# Shaping a nanobody against ferrous iron transport protein A

The target was ferrous iron transport protein A from Gammaproteobacteria: MSSHVNVQIPLPLAPRNQKLQVVNVTGRTETVKKLSSMGIMPNTMVEILQSADGNLIIGVGNSRIAIASSLAQKIIVQPN

The starting nanobody, numbered sequentially along its chain: QVQLQESGGGLVQPGGSLRLSCAASGRTSGYGVMSWFRQAPGKEREFVAVASKENVRTFYADSVQGRFTVSRDDAKNTVYLQMNSLKPEDTAVYYCAITVFSGGRIKGYYWGQGTQVTVSA

Predicted complex (target, then binder):
């Protein structure tokens, strides 16, 4: 039996150059606040533009943000 | 179409362990991620763990980090969830899921029917 619930994955496992919707940001309050200050919060559209040396370059709106993979794994996304 | 069947759920005392299995059958690409979710009564389904192909990368929800281990056996198209140090709050129906990639994009996803895990004295 299949479910209608969209599959949610940590951002580092998402394919590049596909816009995905942030479902949740996990972790401690400090982590959530840090990502929110970068514009990363539920319902925001993000996409991976590049990955290198344990870092991701992600698109958030019109901005490009470098983020460590260890922080990016706290961003849970789903297809739009 | 991919079909997923979970097994290994049951009743266990706090501090105990269980190992869940999820076998994928049908046309499995082998090019996706396999994940575990859980849903307690009256709550939304939440992410638990995910493994990429050949276990190159694994990630966990904070609530299970250090206690649960996800792994894949890609020869058998099976994902496992080893659950140690179980707590009453781990009580839920556990679902496996597979995300299918094609052409470098997410093309589809499939869910199993779930297996009940109950942690209670």
């Amino acid at each position: 039996m299949s479910s209608h619930v969209n599959v949610q994955i940590p951002l580092p496992l998402a394919p590049r150059n596909q816009k995905l919707q942030v479902v949740n940001v996990t972790g401690r309050t400090e982590t959530v606040k840090k990502l929110s200050s970068m514009g990363i919060m539920p319902n925001t559209m993000v996409e991976i533009l590049q990955s290198a040396d344990g870092n991701l370059i992600i698109g958030v709106g019109n901005s490009r943000i470098a983020i460590a993979s260890s922080l990016a794994q706290k961003i849970i996304v789903q297809p739009n | 179409q991919v079909q997923l069947q979970e097994s290994g759920g049951g009743l266990v005392q706090p501090g105990g362990s269980l190992r869940l299995s999820c076998a994928a059958s049908g046309r499995t690409s082998g090019y996706g991620v396999m994940s575990w979710f859980r849903q307690a009564p009256g709550k939304e389904r939440e992410f638990v763990a995910v493994a990429s192909k050949e276990n190159v990368r694994t990630f966990y929800a904070d609530s299970v980090q250090g206690r649960f281990t996800v792994s894949r056996d890609d020869a058998k198209n099976t994902v496992y969830l080893q659950m140690n140090s179980l707590k009453p709050e781990d009580t839920a129906v556990y679902y496996c899921a597979i995300t299918v990639f094609s052409g470098g994009r997410i093309k589809g996803y499939y869910w199993g029917q779930g297996t009940q895990v109950t942690v209670s004295a």

All structures and binding outcomes here are computed predictions, not measurements.

## Around the target's L13 and P15

The first variant combined Y31R, V33L, F59M and G108R. Predicted binding improved, and it became the parent for further mutations. In CDR1, the longer L33 kept its contact with target L13 and also reached I9. In CDR2, M59 covered target P10, P12 and L13 as phenylalanine had, but missed Q73. Positions 31 and 108 made no steady contact before or after. Added hydrophobic packing may have outweighed binder R57's lost hydrogen bond to target S69.

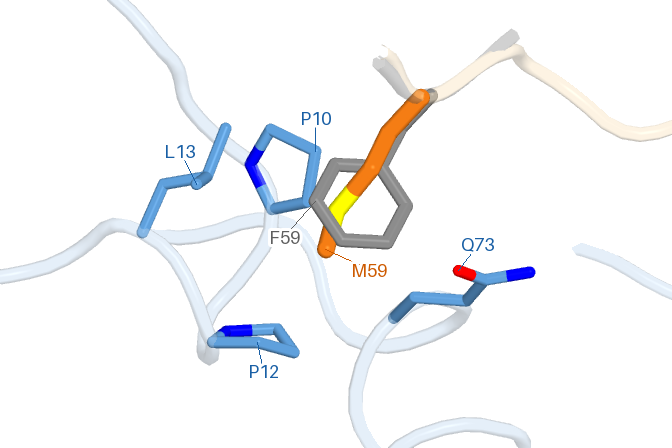
F59M, with the old side chain gray, the new one orange, and target P10, P12, L13 and Q73 blue. Throughout, dashed lines are the polar contacts of just the one model drawn; only those that persist from model to model count as bonds in the text.

With V50I, M59F and T99S, the nanobody was expected to bind far less avidly than the parent. V50 had rested against target P10 and L13, alongside M59, and CDR3's T99 against target V7. No reliable bound structure emerged. Phenylalanine had been tolerated at 59 initially, so crowding at 50 or lost packing at 99 seemed likelier causes.

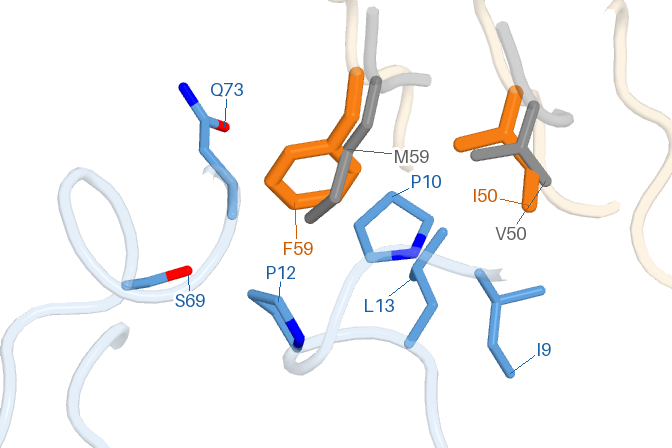
M59F and V50I near target I9, P10, P12 and L13.

The S52T, V100L variant seemed to bind more strongly in the model, and both mutations were kept. Serine 52 had made no steady contact, whereas threonine, with its extra methyl group, met target L13. Position 100 stayed off the target. The new packing may have offset the hydrogen bonds that binder R57 and D62 lost to the target backbone.

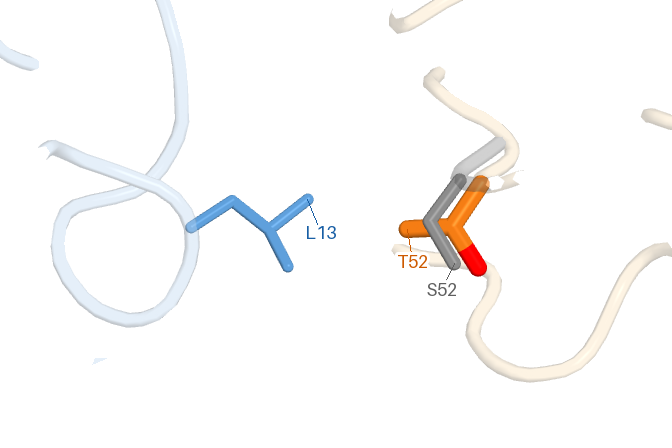
S52T beside target L13.

The variant with F101L and R105Y in CDR3 was predicted to bind worse. F101 had lain against target P15, but leucine only grazed P15 and L13. Tyrosine at 105 preserved arginine's contact with target Q18. Aromatic rings pair well with proline, so losing the ring at 101 was a plausible cause.

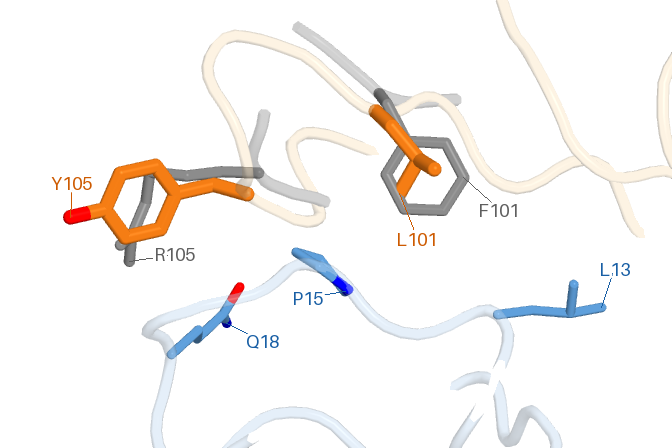
R105Y and F101L with target L13, P15 and Q18.

## The CDR2 face

With T52M, M59Q and T99Q, computed binding worsened sharply. In the parent, T52 touched target L13, M59 spanned target P10, P12, L13 and by now Q73, and T99 met target V7. The variant could not be placed reliably, perhaps because longer side chains crowded the threonine sites or polar glutamine suited the proline patch poorly.

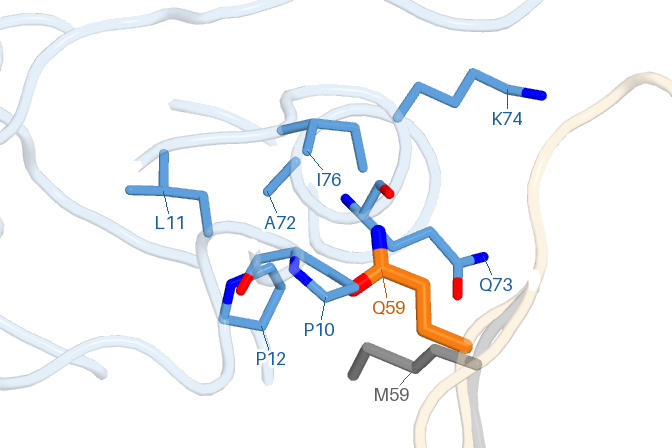
M59Q, with the variant laid onto the parent's pose, near target P10, P12, Q73 and K74.

A nanobody carrying R57Y and M59Y was expected to bind less avidly than the parent. Y59 reached the same target residues as methionine, but Y57 lost arginine's packing against target L13. Arginine's flexible hydrocarbon stem may fit that leucine better than a rigid ring does.

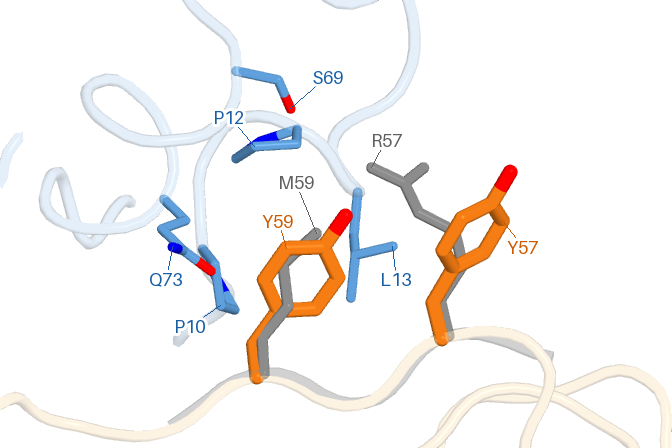
M59Y and R57Y with target P10, P12, L13 and Q73.

The combination of R57I, M59L, T99M and Y109T appeared far weaker in the prediction and gave no trustworthy pose. It altered both the CDR2 contacts around target L13 and the CDR3 contacts at target V7, beside which binder Y109 had hydrogen-bonded to target N6. No single mutation could be blamed.

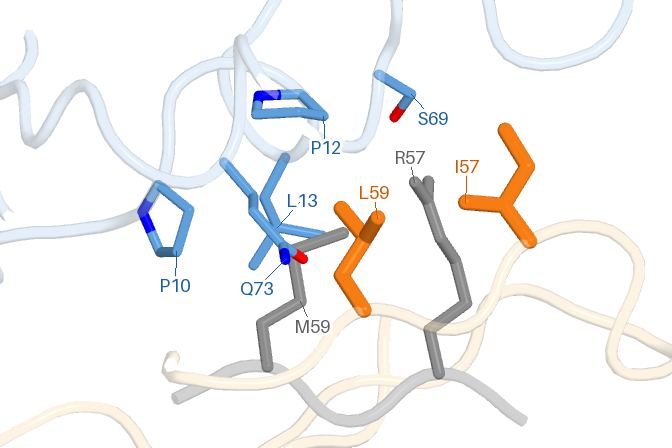
M59L and R57I near target P10, P12, L13 and S69.

The V50A, R57G variant was modelled as binding much worse, with no dependable bound arrangement. Both original side chains had leaned on target L13, and V50 on target P10 too. Trimming them probably removed hydrophobic cover, and glycine may have loosened CDR2.

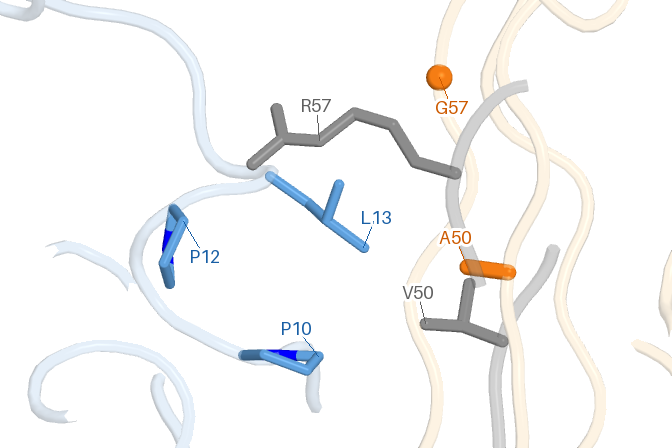
V50A and R57G with target P10, P12 and L13.

## The CDR3 side

With T99V, F101L, R105E and Y109W, predicted binding worsened. The nanobody sat differently: position 101 moved from target P15 to P10, W109 left target N6 and V7 for L13, and V99 left target V7 to skim L13. E105 traded target Q18 for a hydrogen bond to T26 and a salt bridge with K74. These polar gains apparently did not repay the loss of the original fit.

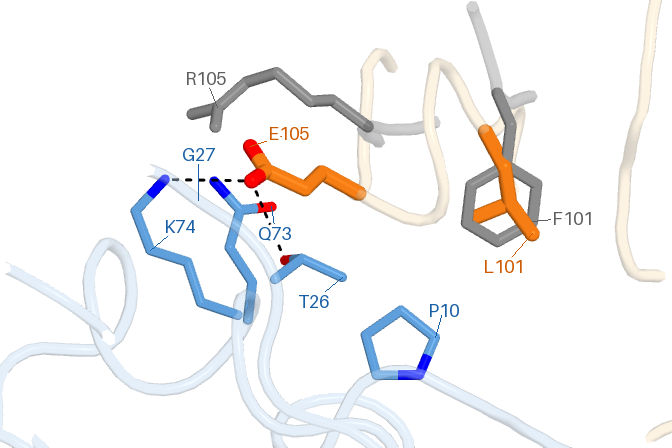
R105E and F101L, with the parent laid onto the new pose, near target P10, T26 and K74.

Given F101S and Y109M, the nanobody was expected to bind far less avidly, and its position on the target became uncertain. The mutations removed the rings that had met target P15 and the N6–V7 stretch, respectively. Small, polar serine was probably a poor substitute against the proline.

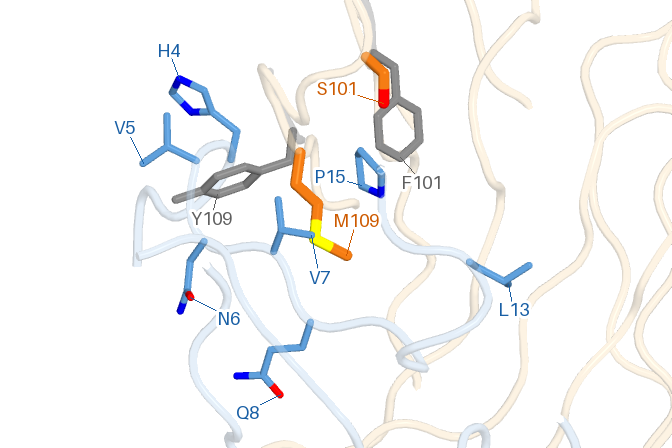
Y109M and F101S with target N6, V7, L13 and P15.

The R57F, I106L variant looked much weaker than the parent in the model. R57 had contacted target L13, while I106 lay against target P15 and P79. Leucine branches differently from isoleucine and may fit those prolines badly, but without a credible pose, the ring at 57 was equally suspect.

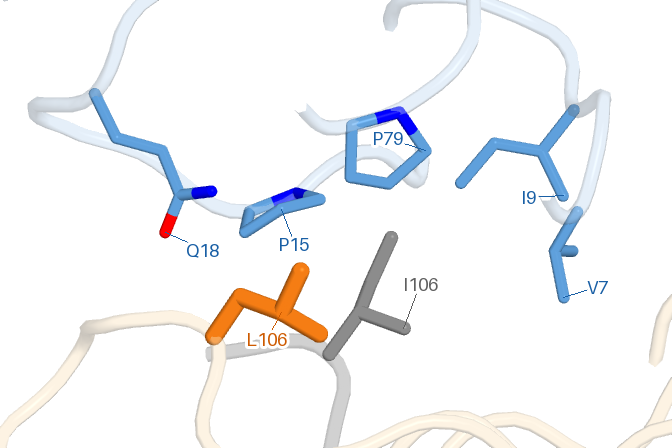
I106L near target P15, Q18 and P79.

The T28I, Y109V variant was predicted to bind better and became the parent. Binder position 28 made no steady contact either way. V109 gave up tyrosine's hydrogen bond and packing with target N6 but still met V7. In the framework, F47 gained a backbone hydrogen bond to target Q8, while W111 lost its bond to target V5. The smaller valine may have let this target segment settle more comfortably.

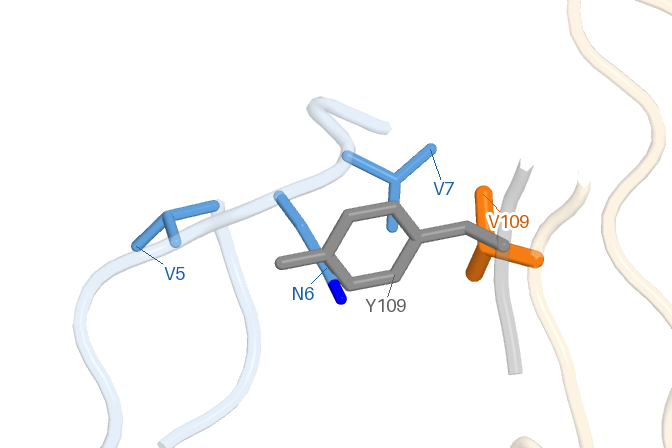
Y109V with target V5, N6 and V7.

## CDR1 and the neighboring loops

With L33Q and F101L, computed binding fell steeply, leaving no convincing pose. L33 had nestled against target I9 and L13, and F101 against target P15. Putting a polar amide on that greasy patch probably compounded the loss of the ring.

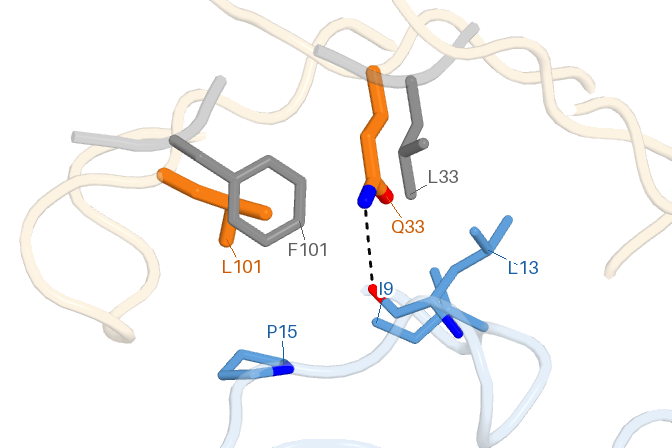
L33Q and F101L with target I9, L13 and P15.

The nanobody with R57I and R105A was expected to bind less avidly. Isoleucine only brushed target L13, where arginine had packed, and alanine lost R105's already faint contact with target Q18. Both replacements may simply have been too short.

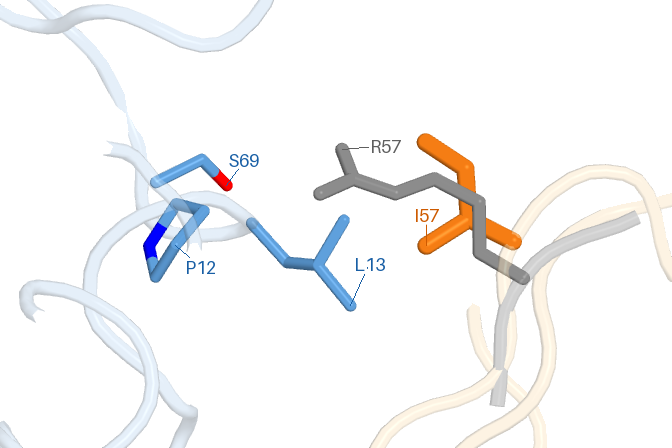
R57I near target P12, L13 and S69.

The variant with G32N in CDR1 and E54G and V56T in CDR2 appeared to bind more strongly in the prediction, and it was carried forward. None of these positions held a steady target contact before or after, so their own contacts did not explain the gain. Binder R31, however, gained a hydrogen bond to the backbone of target L13, possibly through a change in loop shape.

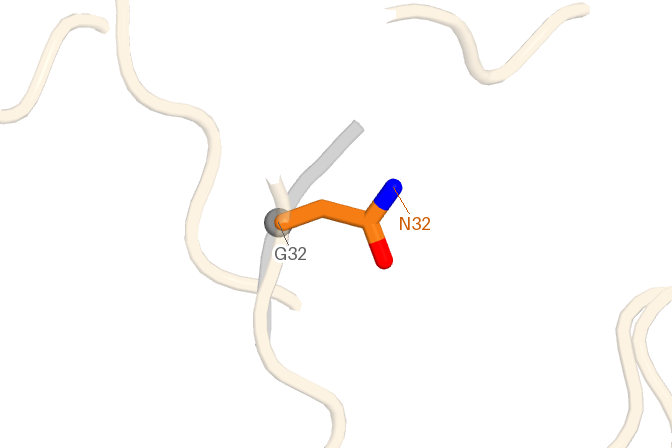
G32N, with no target residue close enough to be drawn.

The V50T, T52L, R57V, G104S variant was modelled as binding far worse. T50 kept target P10 but lost L13, and L52 lost that leucine too, although V57 still reached it. In CDR3, S104 only skimmed the target, much as glycine had. Thinner packing around target L13 probably outweighed new hydrogen bonds from binder D62 and W111 to the target backbone.

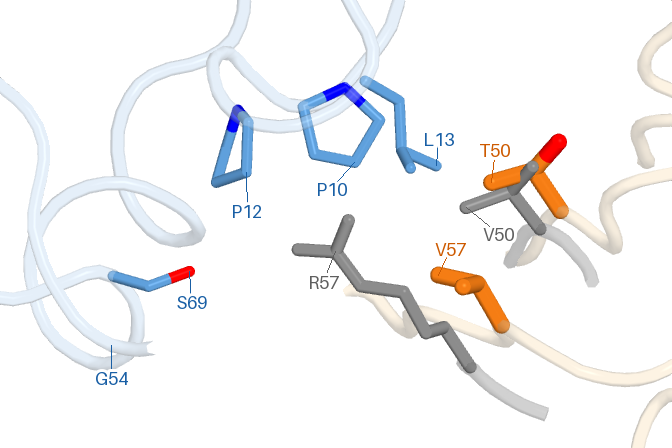
V50T and R57V with target P10, P12 and L13.

## The whole interface

The best design, predicted to bind far better than the start, carried T28I, Y31R, G32N, V33L, S52T, E54G, V56T, F59M, V100L, G108R and Y109V.

Its sequence: QVQLQESGGGLVQPGGSLRLSCAASGRISGRNLMSWFRQAPGKEREFVAVATKGNTRTMYADSVQGRFTVSRDDAKNTVYLQMNSLKPEDTAVYYCAITLFSGGRIKRVYWGQGTQVTVSA

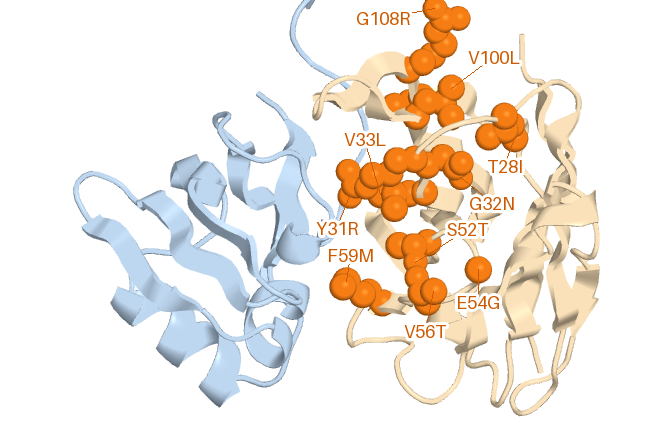
The final complex, with the target pale blue, the binder pale orange and side chains that differ from the start as orange spheres.

Because mutations always came in groups, preferences at single positions remain inferences. The predictions favored a snug, largely hydrophobic cradle for target L13 and nearby I9, P10 and P12: leucine at binder position 33, compact valine at 50, threonine at 52, and long, flexible arginine and methionine at 57 and 59. In CDR3, they favored aromatic F101 on target P15, branched I106 against target P15 and P79, and small, nonpolar V109 on target V5 and V7. Polar contacts framed this core, including binder R31 with the target backbone, the framework backbone with target Q8, and binder D62's salt bridge with target K74.

The predictions argued against resizing V50, putting polar side chains at 33, 50 or 59, removing the ring at 101, and replacing R57 or T99. They tolerated several lost hydrogen bonds, but disfavored variants that gave up packing on target L13 or P15.